The starting design is a 125-residue nanobody modelled against a hemerythrin-like domain-containing protein from Betaproteobacteria. All structures and binding outcomes here are computed, not measured.

Target sequence: MSQAMKKLVLQHLECDEQLNRCEAALHKGDMAAAARNFALFSQQLDAHFAVEEERLFPALEKATGMFHGPTVVMRAEHAEIRNLRDEARAAISEDAAGQALAILDTLNVLIQQHNIKEENILYPMCGGSIPELETVLGMNAGSTCCGACSCS

Starting nanobody: QVQLVESGGGSVQAGGSLRLSCAASGNIGSILSVGWFRQGPGKEREGVASIALSDGDTYYTDSVKGRFTISQDNAKNTIYLQMNSLKPEDTAMYFCAGFALLRDSSGYEYFKYYWGRGTQVTVSS

A model of the two together, with the target as the first chain:
């Protein structure tokens, strides 16, 4: 797996960690901490999806000629994930911890199934098909930050 | 399984037209889209056109826009590539490919491409 694809996989792990912290806060009834961790997750998710949709997917389509291939599926799943993210945000803002936990269970399953397809299939295709991936993804300077506020 | 068979290739003078066909058979219900690809002498394979089967959305590479048209025959499980105003640089082996999202026996999803064997198009100046 290319260095650029390894960075995207790390972004998956960082999003997973923020979601786990949000879930833990919900179990404790700490809605302020839940909201803070979910906001970090949501910001990281949006930044990660934007790199894929605006840079990675178009580059893969051009390199492979598969304009109606895996990236169509991935974009549809991104839309589904965003919808559940918005529902979870609303439940957290209304202090509905039980409802939020139920939505997070579904969201986590959807994200993990999506990430498995990317990590096992899509990202290897990108590494084998797209020259100069770091340049394509804008990773040469000001690296993409996906968590702990240690990047960018 | 899915089989794709291309036909309609041949030799034509520059400015001429050809229509390629991609006939699909087998378990074709899993196919989400079909694309045409070509590989010229000493060149890498490149995408030419594709169509999403659910809504008919189409894509064309820049070098063929306005000259080539991809279409679907709803009744015959066949995808066509109409090639007009052919140029010598269009000379290539043309392949159709079907894209599918499948599940393995454990329930995990994976992507699969089914490829035809190709049909030769030769455009003489």
């Amino acid at each position: 797996m290319s260095q650029a694809m390894k960075k995207l996989v790390l972004q998956h792990l960082e999003c997973d960690e923020q979601l786990n912290r949000c879930e833990a806060a919900l179990h404790k009834g700490d809605m302020a901490a839940a909201a803070r961790n979910f906001a970090l997750f949501s910001q990281q998710l949006d930044a990660h999806f934007a790199v894929e949709e605006e840079r990675l997917f178009p580059a893969l389509e051009k390199a492979t000629g598969m304009f109606h291939g895996p990236t169509v599926v991935m974009r549809a799943e991104h839309a589904e994930i965003r919808n559940l993210r918005d529902e979870a945000r609303a439940a957290i803002s209304e202090d509905a911890a039980g409802q939020a936990l139920a939505i997070l269970d579904t969201l986590n399953v959807l994200i993990q199934q999506h990430n498995i397809k990317e990590e096992n299939i899509l990202y290897p295709m990108c590494g084998g098909s797209i020259p100069e991936l770091e340049t394509v993804l804008g990773m040469n300077a000001g690296s993409t930050c996906c968590g702990a506020c240690s990047c960018s | 399984q899915v089989q794709l068979v291309e036909s309609g290739g041949g030799s034509v003078q520059a400015g001429g037209s050809l229509r390629l066909s991609c006939a699909a058979s087998g378990n074709i219900g899993s196919i989400l889209s079909v694309g045409w690809f070509r590989q010229g002498p000493g060149k890498e394979r490149e995408g030419v056109a594709s169509i999403a089967l659910s809504d008919g959305d189409t894509y064309y590479t820049d070098s063929v826009k306005g000259r080539f048209t991809i279409s679907q025959d709803n009744a015959k499980n066949t995808i066509y590539l109409q090639m007009n105003s052919l140029k010598p640089e269009d000379t290539a082996m043309y392949f159709c490919a079907g894209f599918a999202l499948l599940r393995d026996s454990s329930g995990y999803e994976y992507f699969k491409y089914y490829w035809g064997r190709g049909t030769q198009v030769t455009v003489s100046s």

Residues are numbered sequentially along each chain, not by an antibody scheme. The nanobody sits over a target loop running from Gly65 to Gly69. Its CDR1 and CDR2 gather around the target's His68, its framework meets Gly65 and Met66, and its CDR3 extends onto the helices bearing Pro70, Val73, Lys117 and Ile121. Each design makes one swap in the parent, the best sequence so far, and is compared with it.

## Design 1: Asp57Glu

Asp57, in the binder's CDR2, hydrogen-bonds to the target's His68. With the longer glutamate there, predicted binding is about the same, and the parent stays. Glu57 only grazes His68, which suggests that this hydrogen bond contributes little.

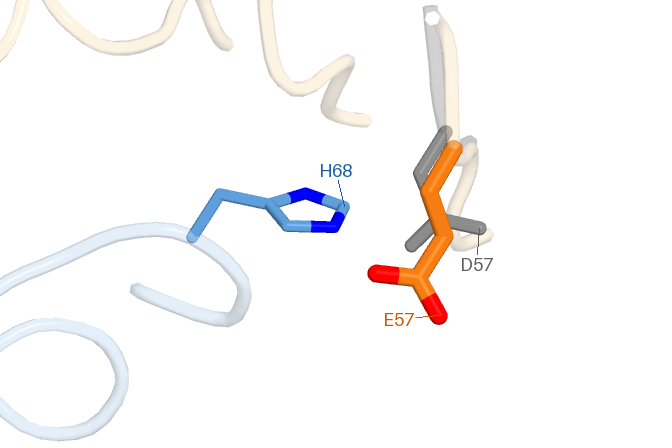
Asp57Glu beside target His68, with the old side chain in gray, the new one in orange and the target in blue. Here and below, any dashes link polar atoms that lie close in one sampled model; some don't hold up in repeat predictions, and the text doesn't count them.

## Design 2: Phe111Val

Valine replaces CDR3's Phe111, whose ring lies against target Pro70, Val73, Met74, Lys117 and Ile121. Predicted affinity falls sharply. Val111 reaches only Ile121, and a new contact between binder Leu101 and target Val73 does not make up the loss. Valine is probably too short to span this largely hydrophobic patch.

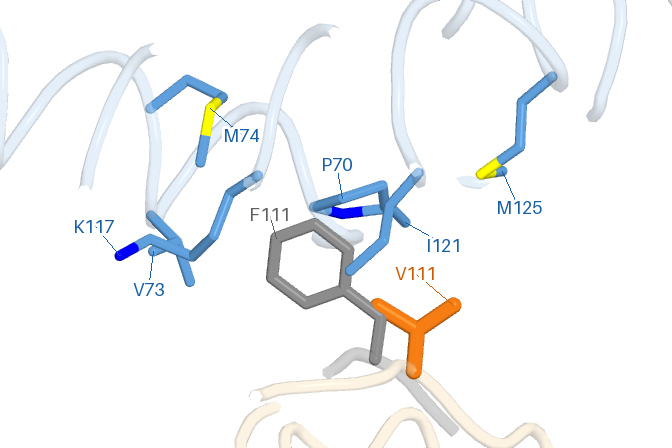
Phe111Val among target Pro70, Val73, Met74, Lys117, Ile121 and Met125.

## Design 3: Tyr59Arg

Tyr59 in CDR2 rests against the target's Phe67 and is swapped for arginine. This design is predicted to bind better and becomes the parent. Arg59 keeps the Phe67 contact and also meets target His68. A long, flexible side chain with a flat, charged tip can lie along aromatic rings, which may explain the gain.

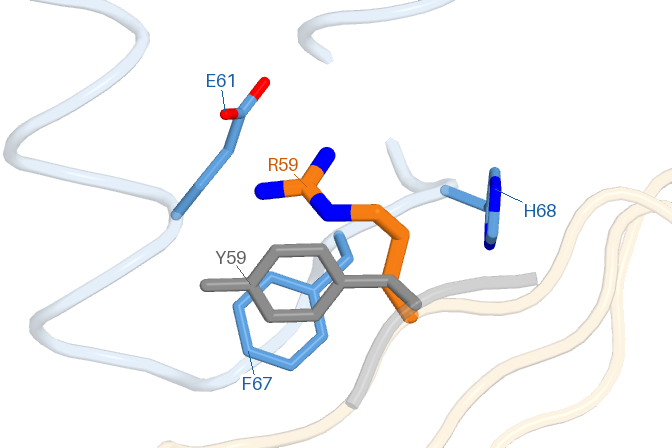
Tyr59Arg with target Glu61, Phe67 and His68.

## Design 4: Glu109Met

CDR3's Glu109 lies against target Lys117 and forms a salt bridge with it, but is also near the like-charged target Glu77. Swapping in neutral methionine is predicted to weaken binding. Met109 hardly reaches Lys117, so losing that pairing seems to cost more than is gained by relieving any repulsion.

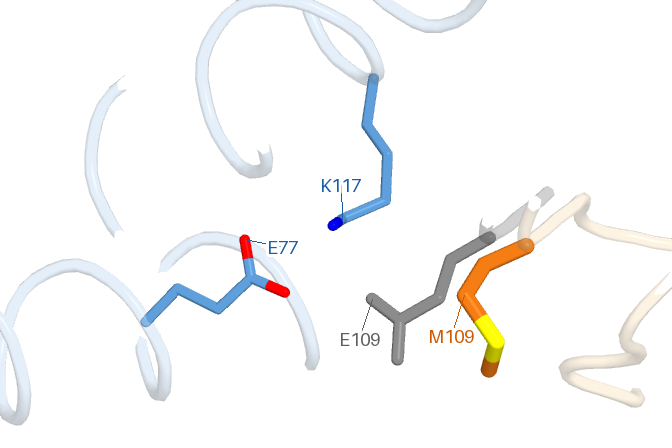
Glu109Met with target Glu77 and Lys117.

## Design 5: Asp57Ser

Binder Asp57, hydrogen-bonded to target His68, now becomes serine. Predicted affinity holds roughly level, and the parent keeps aspartate. Ser57 also hydrogen-bonds to His68. Taken with the glutamate result, this suggests that neither the charge nor the exact length matters much here.

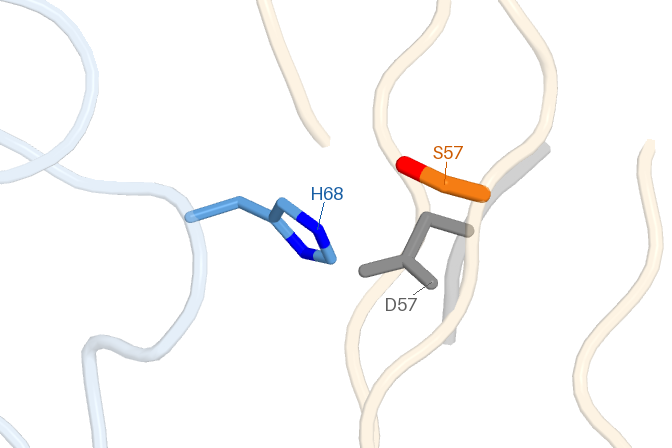
Asp57Ser next to target His68.

## Design 6: Leu102Gly

Leu102 belongs to CDR3 but has no lasting contact with the target. Reducing it to glycine leaves predicted binding essentially unchanged, and the swap is not kept. Gly102 makes no consistent contact either, so there was apparently little at the interface to lose.

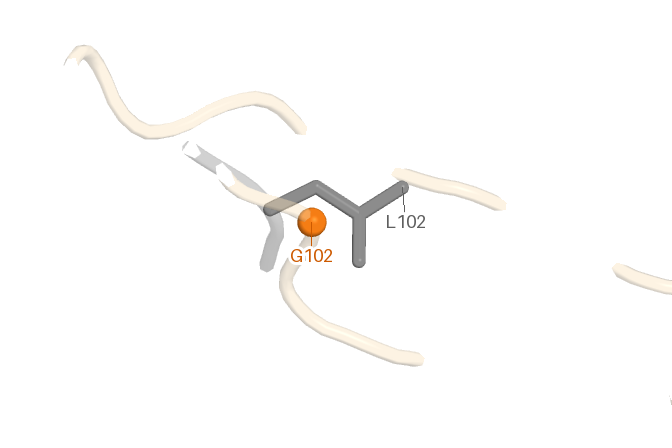
Leu102Gly, with no target residue near enough to show.

## Design 7: Ser50Leu

Ser50 in CDR2 sits against target His68 and hydrogen-bonds to it. With leucine in its place, predicted binding is far weaker. The nanobody can no longer be placed reliably on the target, so the new contacts are unknown. Leucine lacks serine's hydroxyl and plausibly crowds the histidine as well.

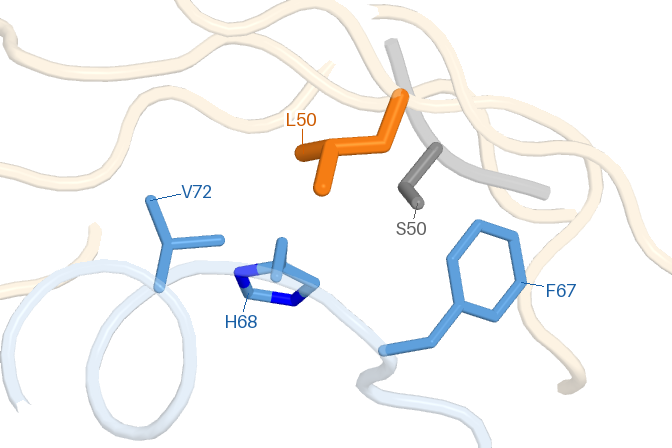
Ser50Leu with target Phe67, His68 and Val72.

## Design 8: Tyr113Lys

Lysine takes the place of CDR3's Tyr113, which leans on target Met66. The design is predicted to bind worse. Lys113 still touches Met66, but binder Phe99 loses its contact with target Val73. An aromatic face is likely a better partner for methionine than a charged, flexible chain, and it may also help hold CDR3 in position.

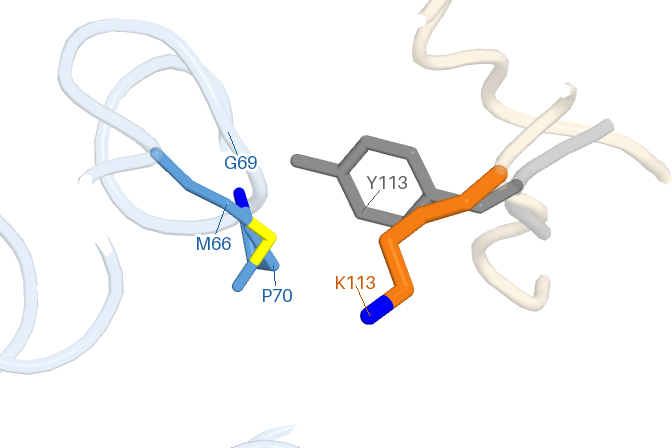
Tyr113Lys with target Met66, Gly69 and Pro70.

## Design 9: Leu32Phe

Leu32 in CDR1 just brushes the target's Val73. When it is enlarged to phenylalanine, predicted affinity falls. Phe32 reaches target Gly69, Val72 and Val73, while binder Phe99 loses touch with Val73. The new ring may be competing for space that Phe99 already fills well, a reminder that added contacts can come at the expense of existing ones.

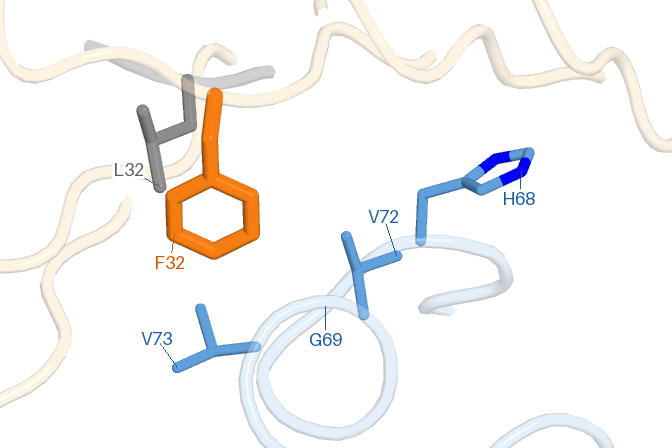
Leu32Phe with target His68, Gly69, Val72 and Val73.

## Design 10: Ile51Arg

CDR2's Ile51, in only glancing contact with target His68, becomes arginine. The swap is predicted to strengthen binding and joins Tyr59Arg in the new parent. Arg51 is just as marginal to His68, so its own contacts do not explain the gain. Binder Thr61 now meets target Phe67, which may reflect a small shift in how the nanobody sits.

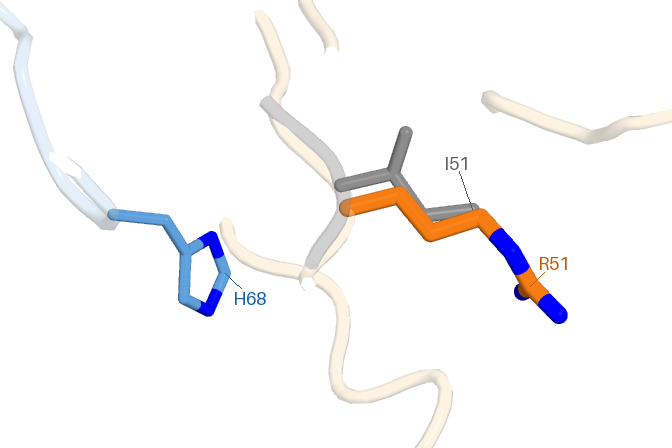
Ile51Arg near target His68.

## Design 11: Ser50Arg

Arginine now replaces binder Ser50, which touches and hydrogen-bonds to target His68. The design is predicted to bind far worse, and no dependable bound arrangement emerges. Hydrophobic leucine and charged arginine give the same result, so the likely problem is their shared bulk, perhaps together with the missing hydroxyl.

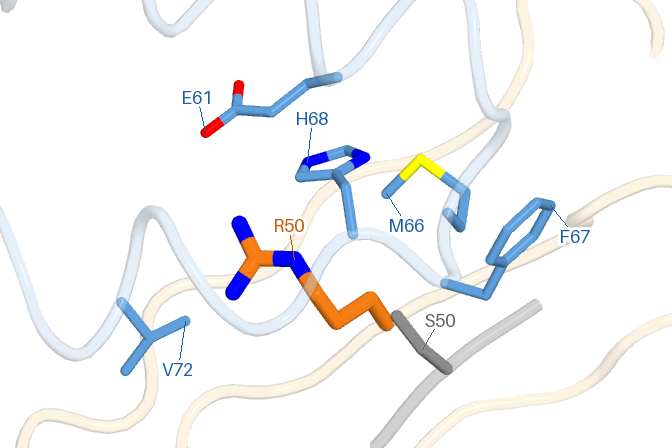
Ser50Arg with target Glu61, Met66, Phe67, His68 and Val72.

## Design 12: Ala52Ser

Ala52 in CDR2 lies against target His68, and swapping it for serine adds a hydroxyl. Predicted binding hardly moves, so the parent stands. Ser52 keeps the same contact without gaining a hydrogen bond to the target, and either small residue appears to fit.

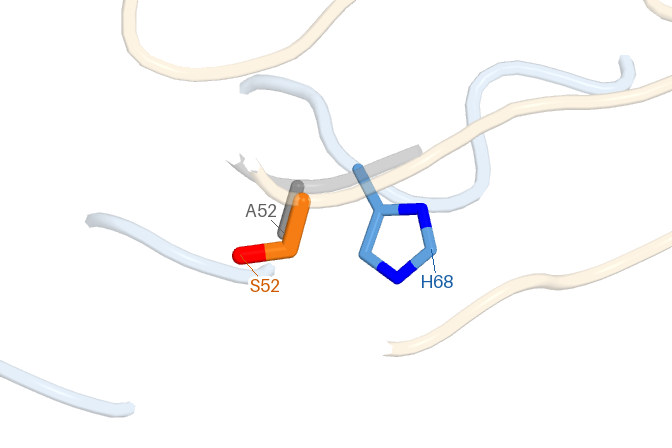
Ala52Ser beside target His68.

## Design 13: Ile28Thr

Ile28 in CDR1 makes no persistent contact with the target. With the more polar threonine, predicted affinity is much the same, and isoleucine is retained. Thr28 also stays clear of the interface, which probably accounts for the lack of effect.

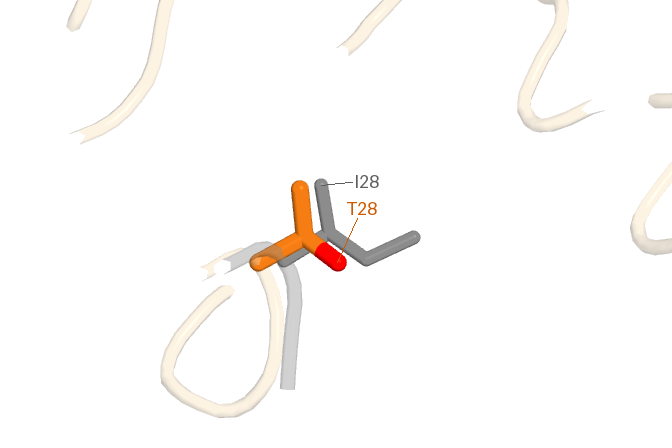
Ile28Thr, with no target residue within drawing range.

## Design 14: Phe99Met

CDR3's Phe99 covers target Gly69, Pro70 and Val73. Exchanging it for methionine is predicted to weaken binding greatly. Met99 keeps Gly69 and Pro70 but misses Val73, and binder Phe111 loses target Lys117. New packing of binder Phe37 against target Gly65, and of binder Asp57 against target His68, does not compensate. Hydrophobicity alone seems insufficient here, and a broad, rigid ring probably fits this surface better.

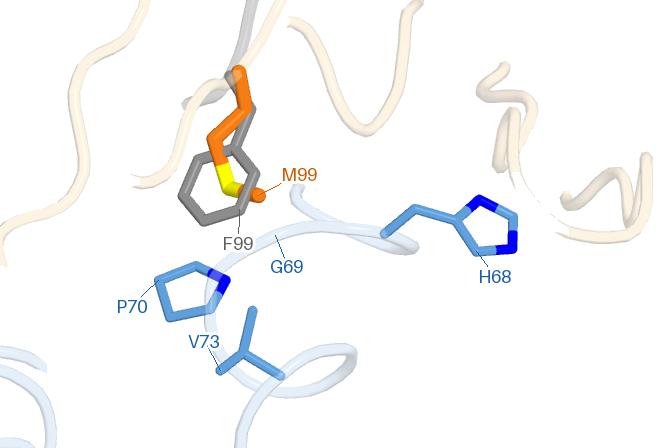
Phe99Met with target His68, Gly69, Pro70 and Val73.

## Design 15: Phe111Val

Phe111Val is now made in the parent carrying both arginines, where the binder's ring contacts target Pro70, Val73, Lys117 and Ile121. Predicted binding is again far weaker. Val111 retains only Ile121. Farther away, binder Gly47 loses a backbone hydrogen bond to target Thr64 and binder Thr61 leaves target Phe67, although binder Ser50 now touches Phe67. The CDR2 swaps apparently do not lessen the need for this ring.

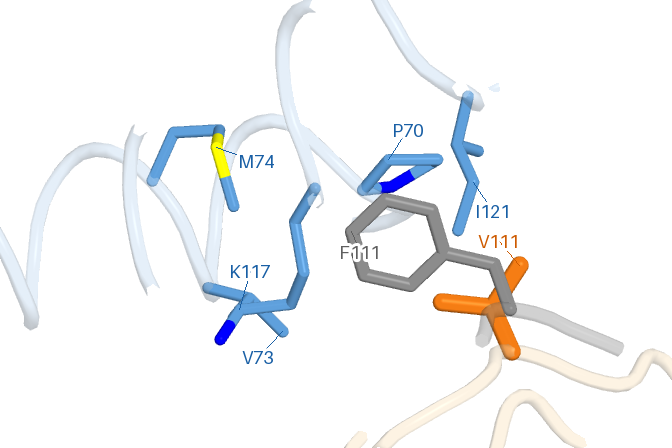
Phe111Val among target Pro70, Val73, Met74, Lys117 and Ile121.

## The resulting nanobody

The best design overall is Ile51Arg + Tyr59Arg, which is predicted to bind far better than the starting nanobody.

Its sequence: QVQLVESGGGSVQAGGSLRLSCAASGNIGSILSVGWFRQGPGKEREGVASRALSDGDTRYTDSVKGRFTISQDNAKNTIYLQMNSLKPEDTAMYFCAGFALLRDSSGYEYFKYYWGRGTQVTVSS

Its interface is modelled with confidence. Binder Arg59 forms a salt bridge with target Glu61 while lying against Phe67 and His68. In the framework, Gly47 hydrogen-bonds to the backbone of target Thr64 and Thr61 touches target Phe67, while CDR3's Tyr108 rests on target Ile116.

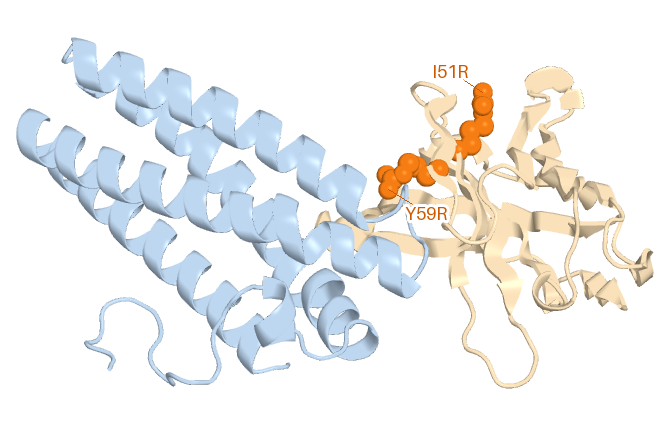
The whole complex, with the target in pale blue, the binder in pale orange and the Ile51Arg + Tyr59Arg side chains as orange spheres.

## What this target wants

The predictions favor aromatic side chains in CDR3: Phe99 over target Gly69, Pro70 and Val73, Phe111 spanning from Pro70 to Ile121, and Tyr113 against Met66. Beside them, they prefer acidic Glu109, paired with target Lys117, to a neutral methionine.

Around target His68, the favored binder offers small hydrogen-bonding partners in Ser33, Ser50 and Asp57. Ser50 tolerates neither of the bulky swaps tried, position 57 is more forgiving, and Ser33 is untested. Alanine and serine serve about equally at binder position 52. Arginine is favored at 59, where it reaches both rings and an acid on the target, and at 51, where the reason is unclear.

The predictions argue against bulk at binder position 50, a ring at 32 that may crowd Phe99, and giving up the aromatics at 99, 111 and 113 or the salt bridge at 109. The swaps at 28 and 102, which lack lasting target contacts, offer no predicted gain.